Student: The target is endonuclease VII from Teetrevirus: MAMGRPRASQLERECSACGLTKPVSEFHKNGTLRGVPQYKTTCKPCRKAATKPDTYRPYHLKARYGITVDEYDALEKAQGGVCKICQRPETQRKRLAVDHCHTTGAVRGLLCTTCNAAIGHLLDDPEIIRRAADYIGGTLE

The starting design is a 70-residue minibinder: GLENPTPAQQRFYDRAMPRVLALYRASKRRPKSDEEKAAILAGFAELRREMRENGFPANADAIEDFPKHL

Folding the sequences together gives this model.
């Protein structure tokens, strides 16, 4: 028996898994508190994805990188199925990782786990990466 | 990909994948005018040509059929 108008925060909530704000209809109910319906902290698609990871993959790609599965597959095919940096296939995970500019969000390409981690450990900083290469080659000034 | 590409080949390759993504997205949008379709088709042909000229013929072959949905 709903007696008052729902607040905006009662009509929508942020999913703790994907980070998107969605209508409460996208969340399973989780009881009632003082006459106000409560909801699970993760949305229905994310809860379903926890049991079927490939079903959720389109949502994750779009939410995190702004690309579709079809666009991912096009990039992978265009790269010949190998890492953009080292030209080797992915060996540690199921798929090459999406690499994007953290500032602009633009997708740069697909990287293996090793190369993706390596540039991240060097802070995505081209100058640090260049100095590391020069150091190994004995030319760091 | 190439084993030991030159710096120029590497710079081309680094810029090529965003171009593939942009053209692929454009090819999927609807509706498209005949002028837009022609521009996208020409863009793919130019990208494939540049890939071959810069030593990436396998990458050019891999995207040959991308315009098929124009």
């Amino acid at each position: 028996m709903a007696m008052g108008r729902p607040r905006a925060s009662q009509l929508e909530r942020e999913c703790s898994a994907c980070g998107l704000t969605k209508p409460v209809s996208e969340f399973h109910k989780n009881g009632t508190l003082r006459g106000v319906p409560q909801y699970k902290t993760t949305c229905k698609p994310c809860r379903k994805a926890a049991t079927k990871p490939d079903t959720y993959r389109p949502y994750h790609l779009k939410a995190r990188y702004g690309i579709t599965v079809d666009e991912y597959d096009a990039l992978e095919k265009a790269q010949g199925g190998v890492c953009k940096i080292c030209q080797r296939p992915e060996t540690q995970r199921k798929r090459l990782a999406v690499d994007h500019c953290h500032t602009t969000g633009a997708v740069r390409g697909l990287l293996c786990t090793t190369c993706n981690a390596a540039i991240g450990h060097l802070l995505d900083d081209p100058e640090i990466i260049r100095r590391a290469a020069d150091y190994i080659g004995g030319t760091l000034e | 990909g190439l084993e030991n590409p030159t710096p120029a080949q590497q710079r081309f390759y680094d810029r090529a994948m965003p171009r593939v993504l942009a053209l692929y997205r454009a090819s999927k949008r609807r509706p498209k005018s005949d002028e837009e379709k022609a521009a996208i088709l020409a863009g793919f042909a130019e990208l494939r040509r540049e890939m071959r000229e810069n030593g990436f013929p396998a990458n050019a072959d891999a995207i040959e059929d991308f315009p098929k949905h124009l």

How does it sit?

Tutor: Every structure and binding effect here is predicted by computation, not measured. The binder's first and third helices meet a target helix. Binder Met17, Val20 and Ile63 surround target Ala78, while Leu21, Tyr24, Arg25 and Lys28 face the target's acidic Asp70 and Glu71. Binder Ala62, Asp65 and Phe66 meet target Lys77, and Tyr13 and Asp14 reach Lys84 in a target loop.

Student: The first round changes binder Ala8 to Asp, Met17 to Arg and Arg49 to Ala. What happens?

Tutor: It ranks far worse, with no reliable placement. Only Met17 had steady contacts, against target Ala78, Gln79 and Lys84. Burying a charge there may be costly.

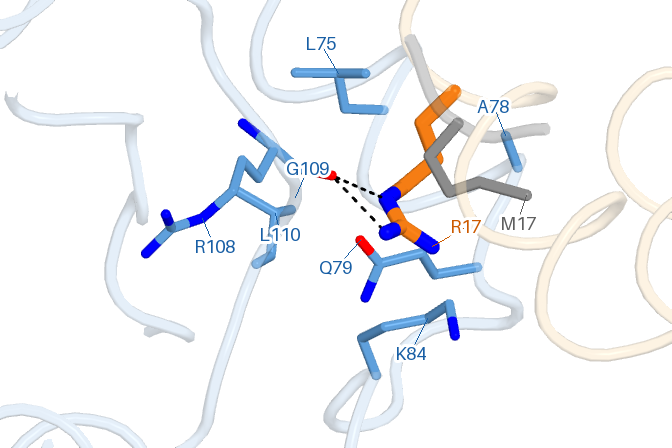
Met17 to Arg near target Ala78, Gln79 and Lys84, with the old side chain gray, the new orange and target residues blue. Only one of the repeated predictions is pictured each time, with dashes for its possible hydrogen bonds; the text counts only contacts that most of the models share.

Student: And Ala8 to Glu with Met17 to Ile?

Tutor: That ranks better and becomes the working design. Ile17 keeps methionine's partners with a stiffer hydrophobic side chain, while Glu8 makes no steady contact. Binder Lys28 gains a salt bridge to target Glu71, though Leu21 leaves target Leu75 and Val107. Either substitution could be responsible.

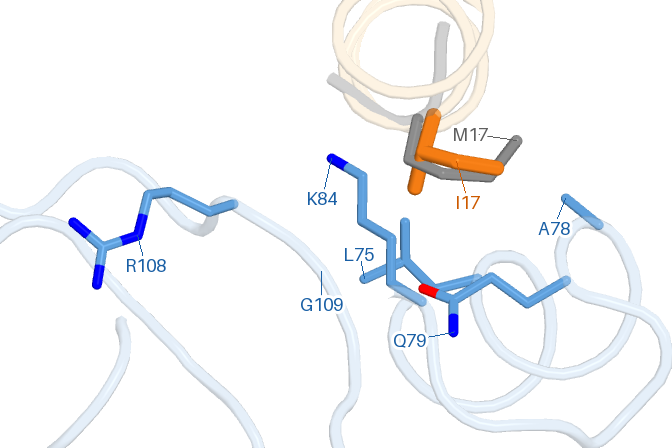
Met17 to Ile near target Ala78, Gln79 and Lys84.

Student: Asp14 to Gln, Ile17 to Phe and Ala62 to Glu?

Tutor: They are computed to be strongly unfavorable. Phe17 gives up target Ala78 and reaches Leu75 and the target strand around Arg108. Gln14 and Glu62 keep their partners, but the new salt bridge goes. The ring may shift the helix despite touching more.

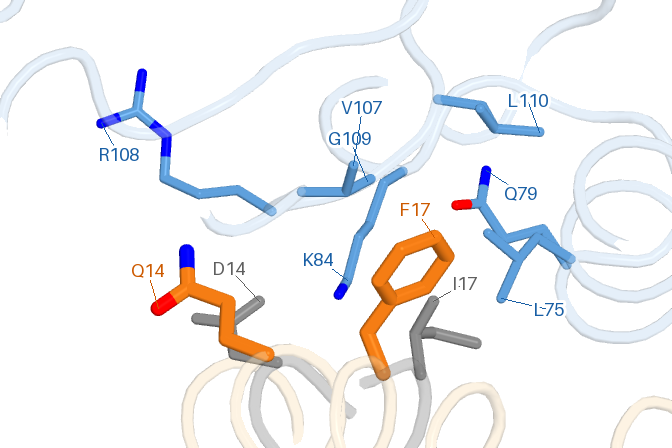
Ile17 to Phe and Asp14 to Gln near target Leu75, Lys84 and Arg108.

Student: What about Leu2 to Glu and Asp14 to Leu?

Tutor: The pair ranks far worse. Position 2 loses a glancing contact with target Gln87, while Leu14 keeps its backbone hydrogen bond to target Lys84 and adds packing. These contacts don't explain the drop.

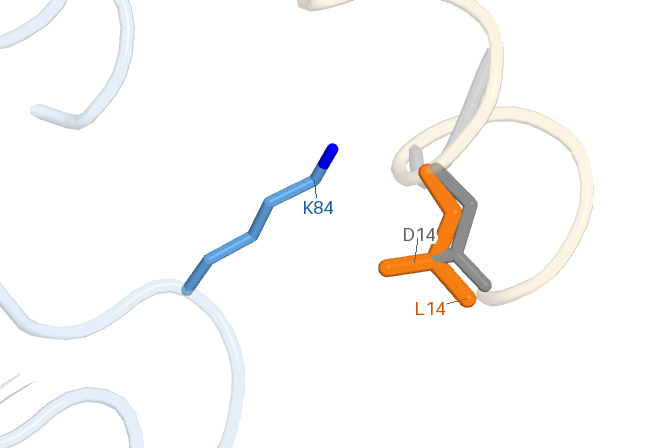
Asp14 to Leu beside target Lys84.

Student: Asp14 to Asn, Leu41 to Arg and Met51 to Leu?

Tutor: This round ranks worse. Asn14 adds packing against target Lys84, and the other two sit in the second helix, off the interface. Binder Tyr24 and Lys28 lose their polar bonds to target Asp70, which may be the cost.

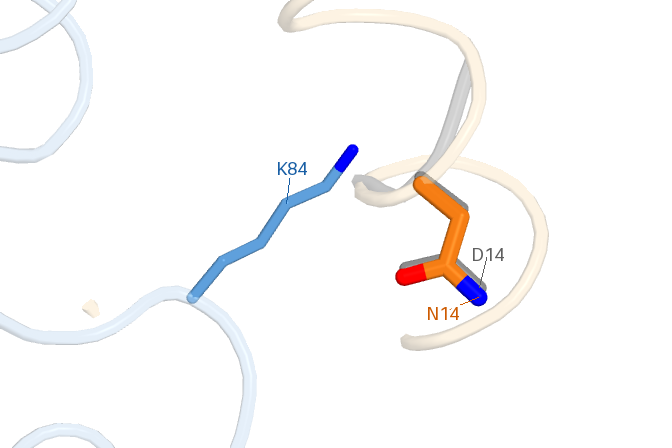
Asp14 to Asn beside target Lys84.

Student: How do Leu21 to Glu, Asn59 to Asp and Phe66 to Leu fare?

Tutor: They rank far worse, leaving the placement uncertain. Leu21 lay against target Glu71, which glutamate would probably repel. Aspartate also lacks the amide that lets Asn59 donate a hydrogen bond to the backbone of target Ala78.

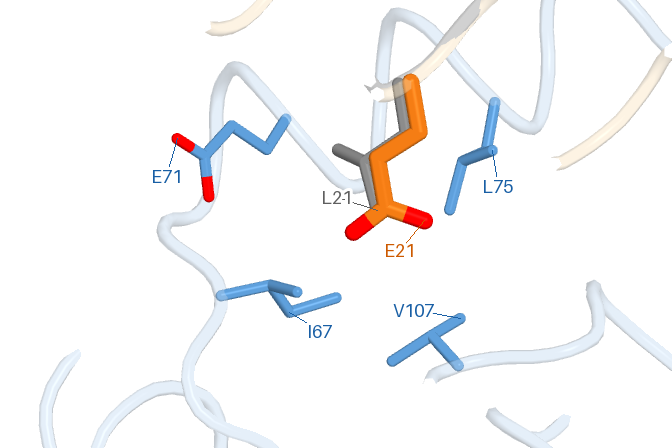
Leu21 to Glu, overlaid on the earlier pose, near target Glu71 and Leu75.

Student: Arg25 to Ile, Ala62 to Lys and Asp65 to Ser?

Tutor: The result is computed to be very unfavorable, with no dependable complex. It removes the salt bridges from Arg25 to target Glu71 and from Asp65 to target Lys77, and puts a positive charge beside that lysine.

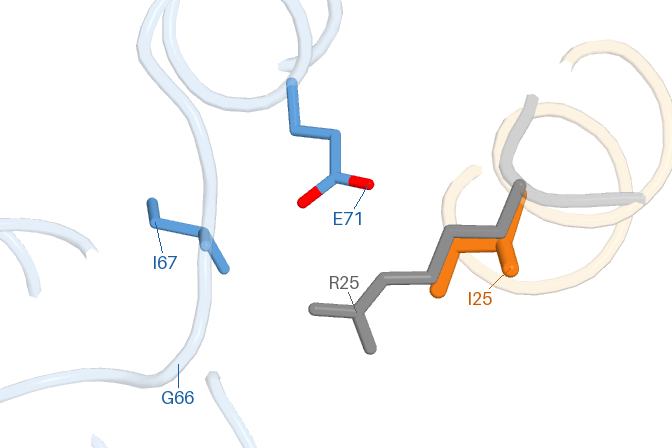
Arg25 to Ile, overlaid on the earlier pose, near target Gly66 and Glu71.

Student: Ile17 to Arg with Asn59 to Phe?

Tutor: That ranks far worse and doesn't dock convincingly. Arginine again brings charge to the packing site by target Ala78, and phenylalanine cannot replace asparagine's hydrogen bond.

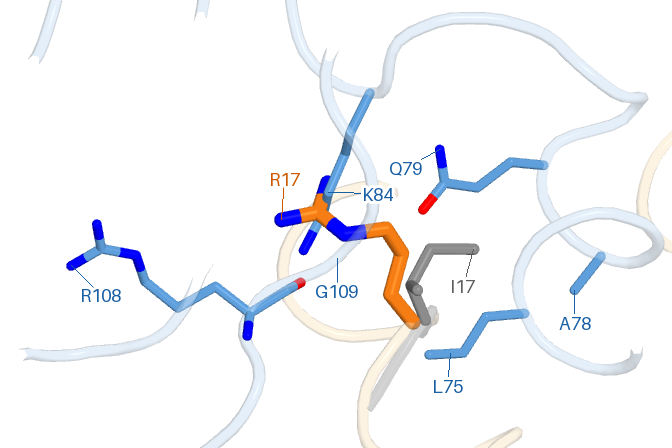
Ile17 to Arg, overlaid on the earlier pose, near target Ala78 and Gln79.

Student: In the third helix, Ile63 to Glu, Phe66 to Met and Lys68 to Ser?

Tutor: They rank much worse, without a settled pose. Removing Lys68 should ease repulsion from nearby target Lys77, but losing Ile63's hydrophobic cover of target Ala78 and Phe66's ring against target Ala74 and Lys77 plausibly costs more.

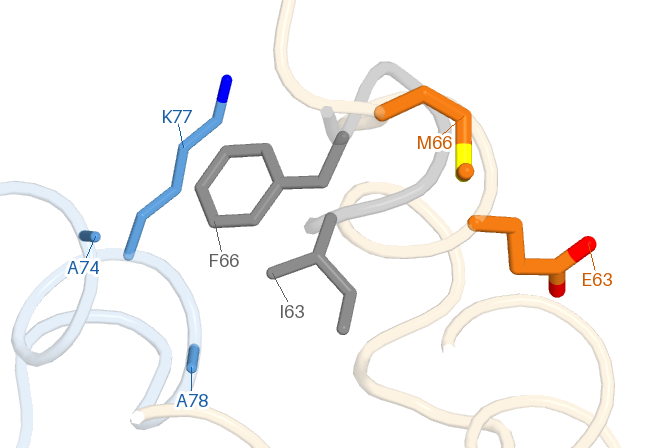
Phe66 to Met and Ile63 to Glu, overlaid on the earlier pose, near target Ala74, Lys77 and Ala78.

Student: Leu21 to Asn, Arg25 to Glu and Ala62 to Leu?

Tutor: This is computed to be highly unfavorable, and no clear pose emerges. Arg25 paired with target Glu71 and hydrogen-bonded to the backbone of target Gly66, so reversing its charge likely turns attraction into repulsion.

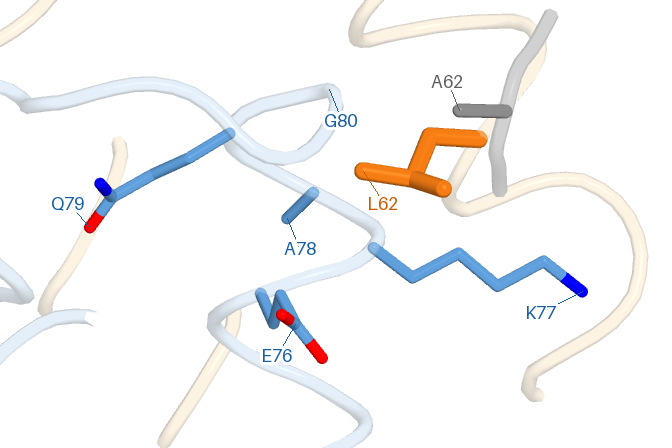
Ala62 to Leu, overlaid on the earlier pose, near target Lys77 and Ala78.

Student: What of Tyr24 to His, Arg25 to Phe and Ala62 to Arg?

Tutor: They rank far worse, with no trustworthy placement. Tyr24 hydrogen-bonded to target Asp70 and lay across target Glu71 and Ala74. Histidine may be too short for that, and Phe25 cannot form a salt bridge.

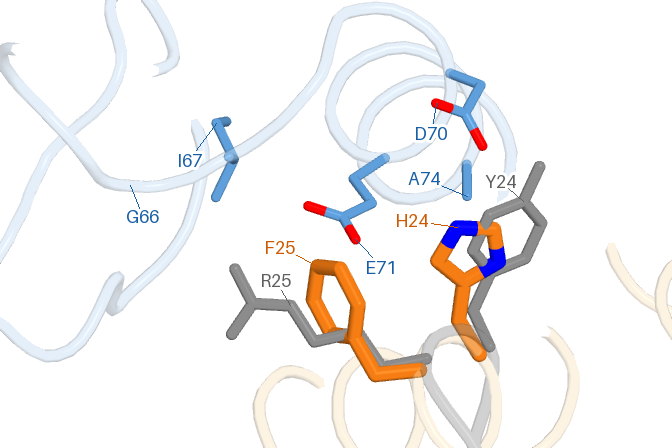
Arg25 to Phe and Tyr24 to His, overlaid on the earlier pose, near target Asp70 and Glu71.

Student: Gly1 to Ser, Leu21 to Ile and Phe66 to Trp?

Tutor: The design ranks far worse and its docking is unresolved. Gly1 had no steady partner. The others remain hydrophobic, so shape may matter, whether branching beside target Glu71 or bulk beside target Ala74.

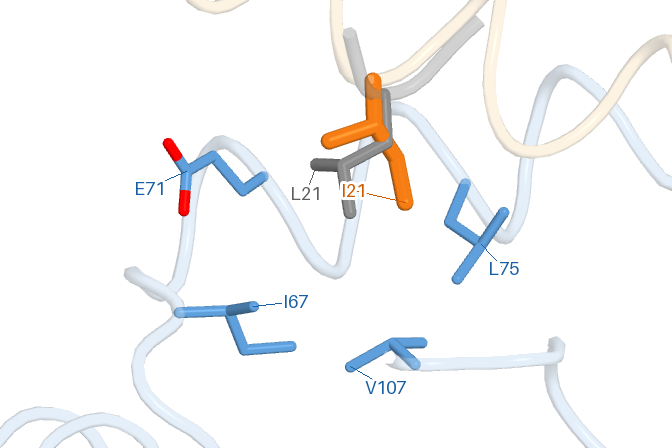
Leu21 to Ile near target Glu71, Leu75 and Val107.

Student: Tyr13 to Asn, Ile17 to Met and Ala62 to Asp?

Tutor: Together they are computed to be strongly unfavorable, with no reliable pose. Methionine fitted in the starting design, so suspicion falls more on losing Tyr13's ring against target Lys84, or on Asp62.

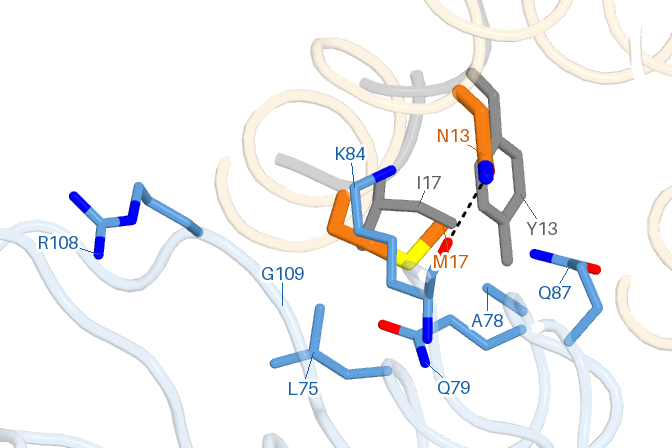
Ile17 to Met and Tyr13 to Asn near target Ala78, Lys84 and Gln87.

Student: Leu2 to Asp, Val20 to Leu and Lys68 to Ser?

Tutor: That ranks far worse. Leu20 gains target Leu75, but Ile17 loses target Ala78, and the polar bonds to target Asp70 disappear. The larger side chain may lever the first helix out of position.

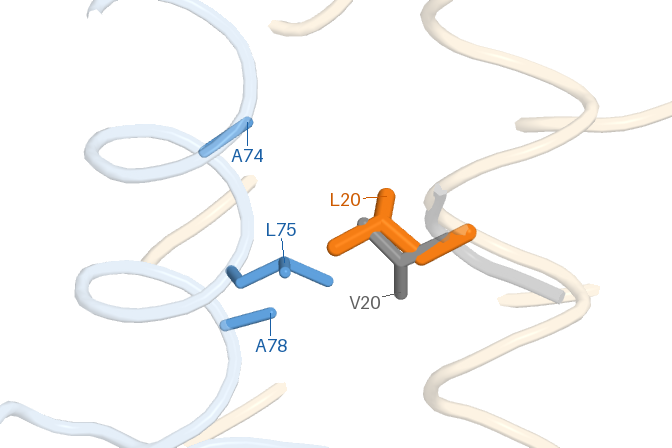
Val20 to Leu near target Ala74, Leu75 and Ala78.

Student: And Tyr13 to Phe with Asn59 to Tyr?

Tutor: It ranks much worse, with no convincing complex. Phe13 retains a ring for target Lys84, so the likelier problem is replacing the small amide bonded to target Ala78 with something bulky.

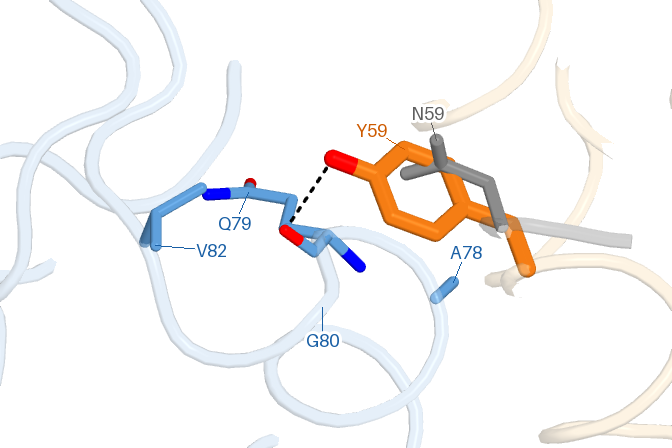
Asn59 to Tyr near target Ala78, Gly80 and Val82.

Student: Ile17 to Gln, Ala62 to Trp and Phe66 to Trp?

Tutor: These rank far worse and leave the pose undetermined. Position 17 turns polar beside target Ala78, and two large rings may crowd target Lys77.

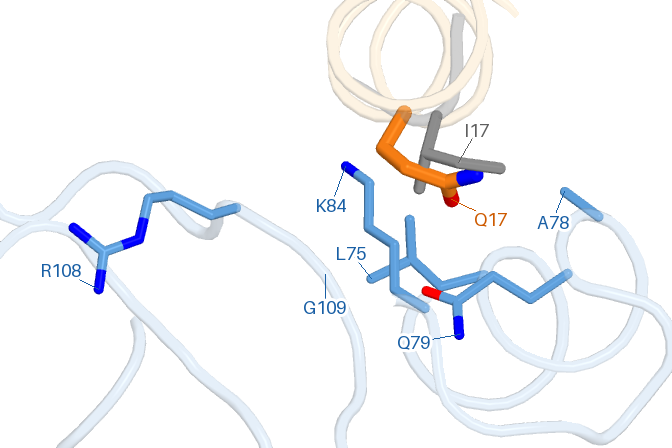
Ile17 to Gln near target Ala78, Gln79 and Lys84.

Student: Tyr13 to Ile and Lys28 to Glu?

Tutor: The pair is computed to be very unfavorable, without dependable docking. Lys28 formed salt bridges with target Asp70 and Glu71, which glutamate would probably repel. The ring against target Lys84 goes too.

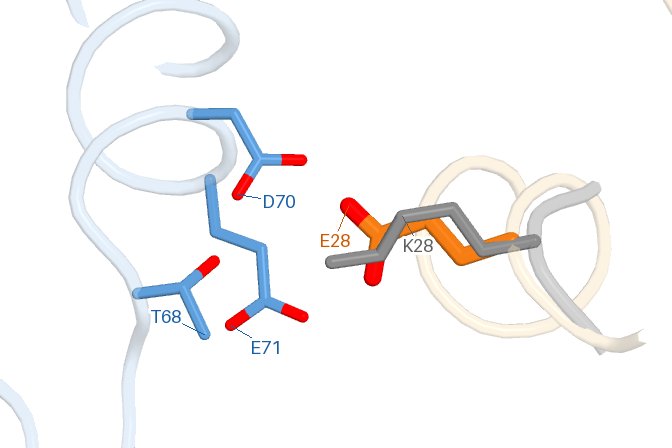
Lys28 to Glu, overlaid on the earlier pose, near target Thr68, Asp70 and Glu71.

Student: Leu21 to His, Ile63 to Trp and Phe66 to His?

Tutor: This round ranks far worse, with no clear placement. Histidines make two hydrophobic contacts more polar, and tryptophan may not fit where Ile63 met target Ala78.

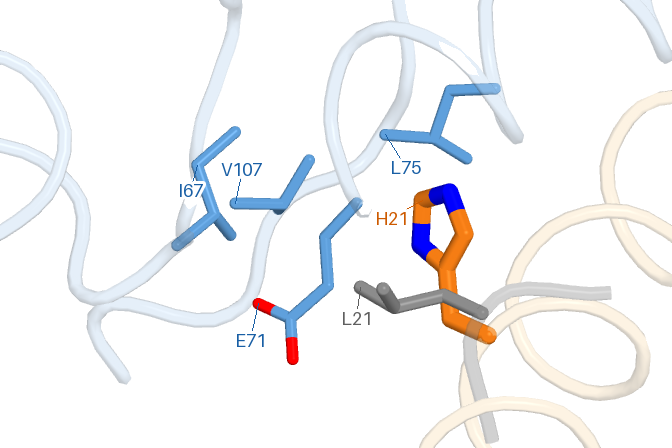
Leu21 to His, overlaid on the earlier pose, near target Glu71 and Leu75.

Student: Asp14 to Asn, Pro57 to Ala and Glu64 to Ala?

Tutor: That ranks better and becomes the working design. Asn14 adds packing against target Lys84, whose backbone gains a hydrogen bond from binder Gln10. Lys28 loses target Glu71, while Lys68 no longer sits near target Lys77. Neither alanine has a steady target contact, but they may stabilize the third helix. Asn14 also appeared in a round that ranked worse, so it cannot take the credit alone.

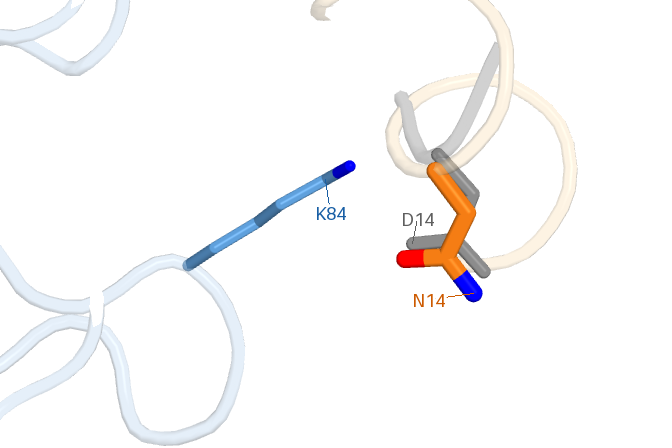
Asp14 to Asn beside target Lys84.

Student: Which design is best overall?

Tutor: This one, carrying Glu8, Asn14, Ile17, Ala57 and Ala64. It ranks far better than the start, with a confidently predicted interface: GLENPTPEQQRFYNRAIPRVLALYRASKRRPKSDEEKAAILAGFAELRREMRENGFAANADAIADFPKHL

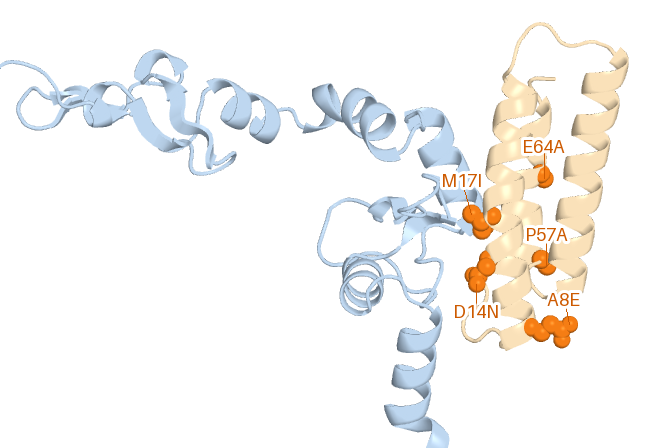
The final complex, with the target pale blue, the binder pale orange and side chains differing from the start as orange spheres.

Student: So what does this target want from a binder?

Tutor: The predictions favor compact hydrophobic side chains around target Ala78, namely Ile17, Val20 and Ile63, with Asn59 bonding to its backbone. They favor Leu21, Tyr24 and positive Arg25 and Lys28 against target Asp70 and Glu71. Target Lys77 suits small Ala62, acidic Asp65 and aromatic Phe66, while target Lys84 is held by Gln10, Tyr13 and Asn14.

Because substitutions came in groups, individual lessons are inferences. Still, the predictions argue against charge or extra bulk around target Ala78, acids facing the acidic patch, and giving up the rings at binder positions 13, 24 and 66.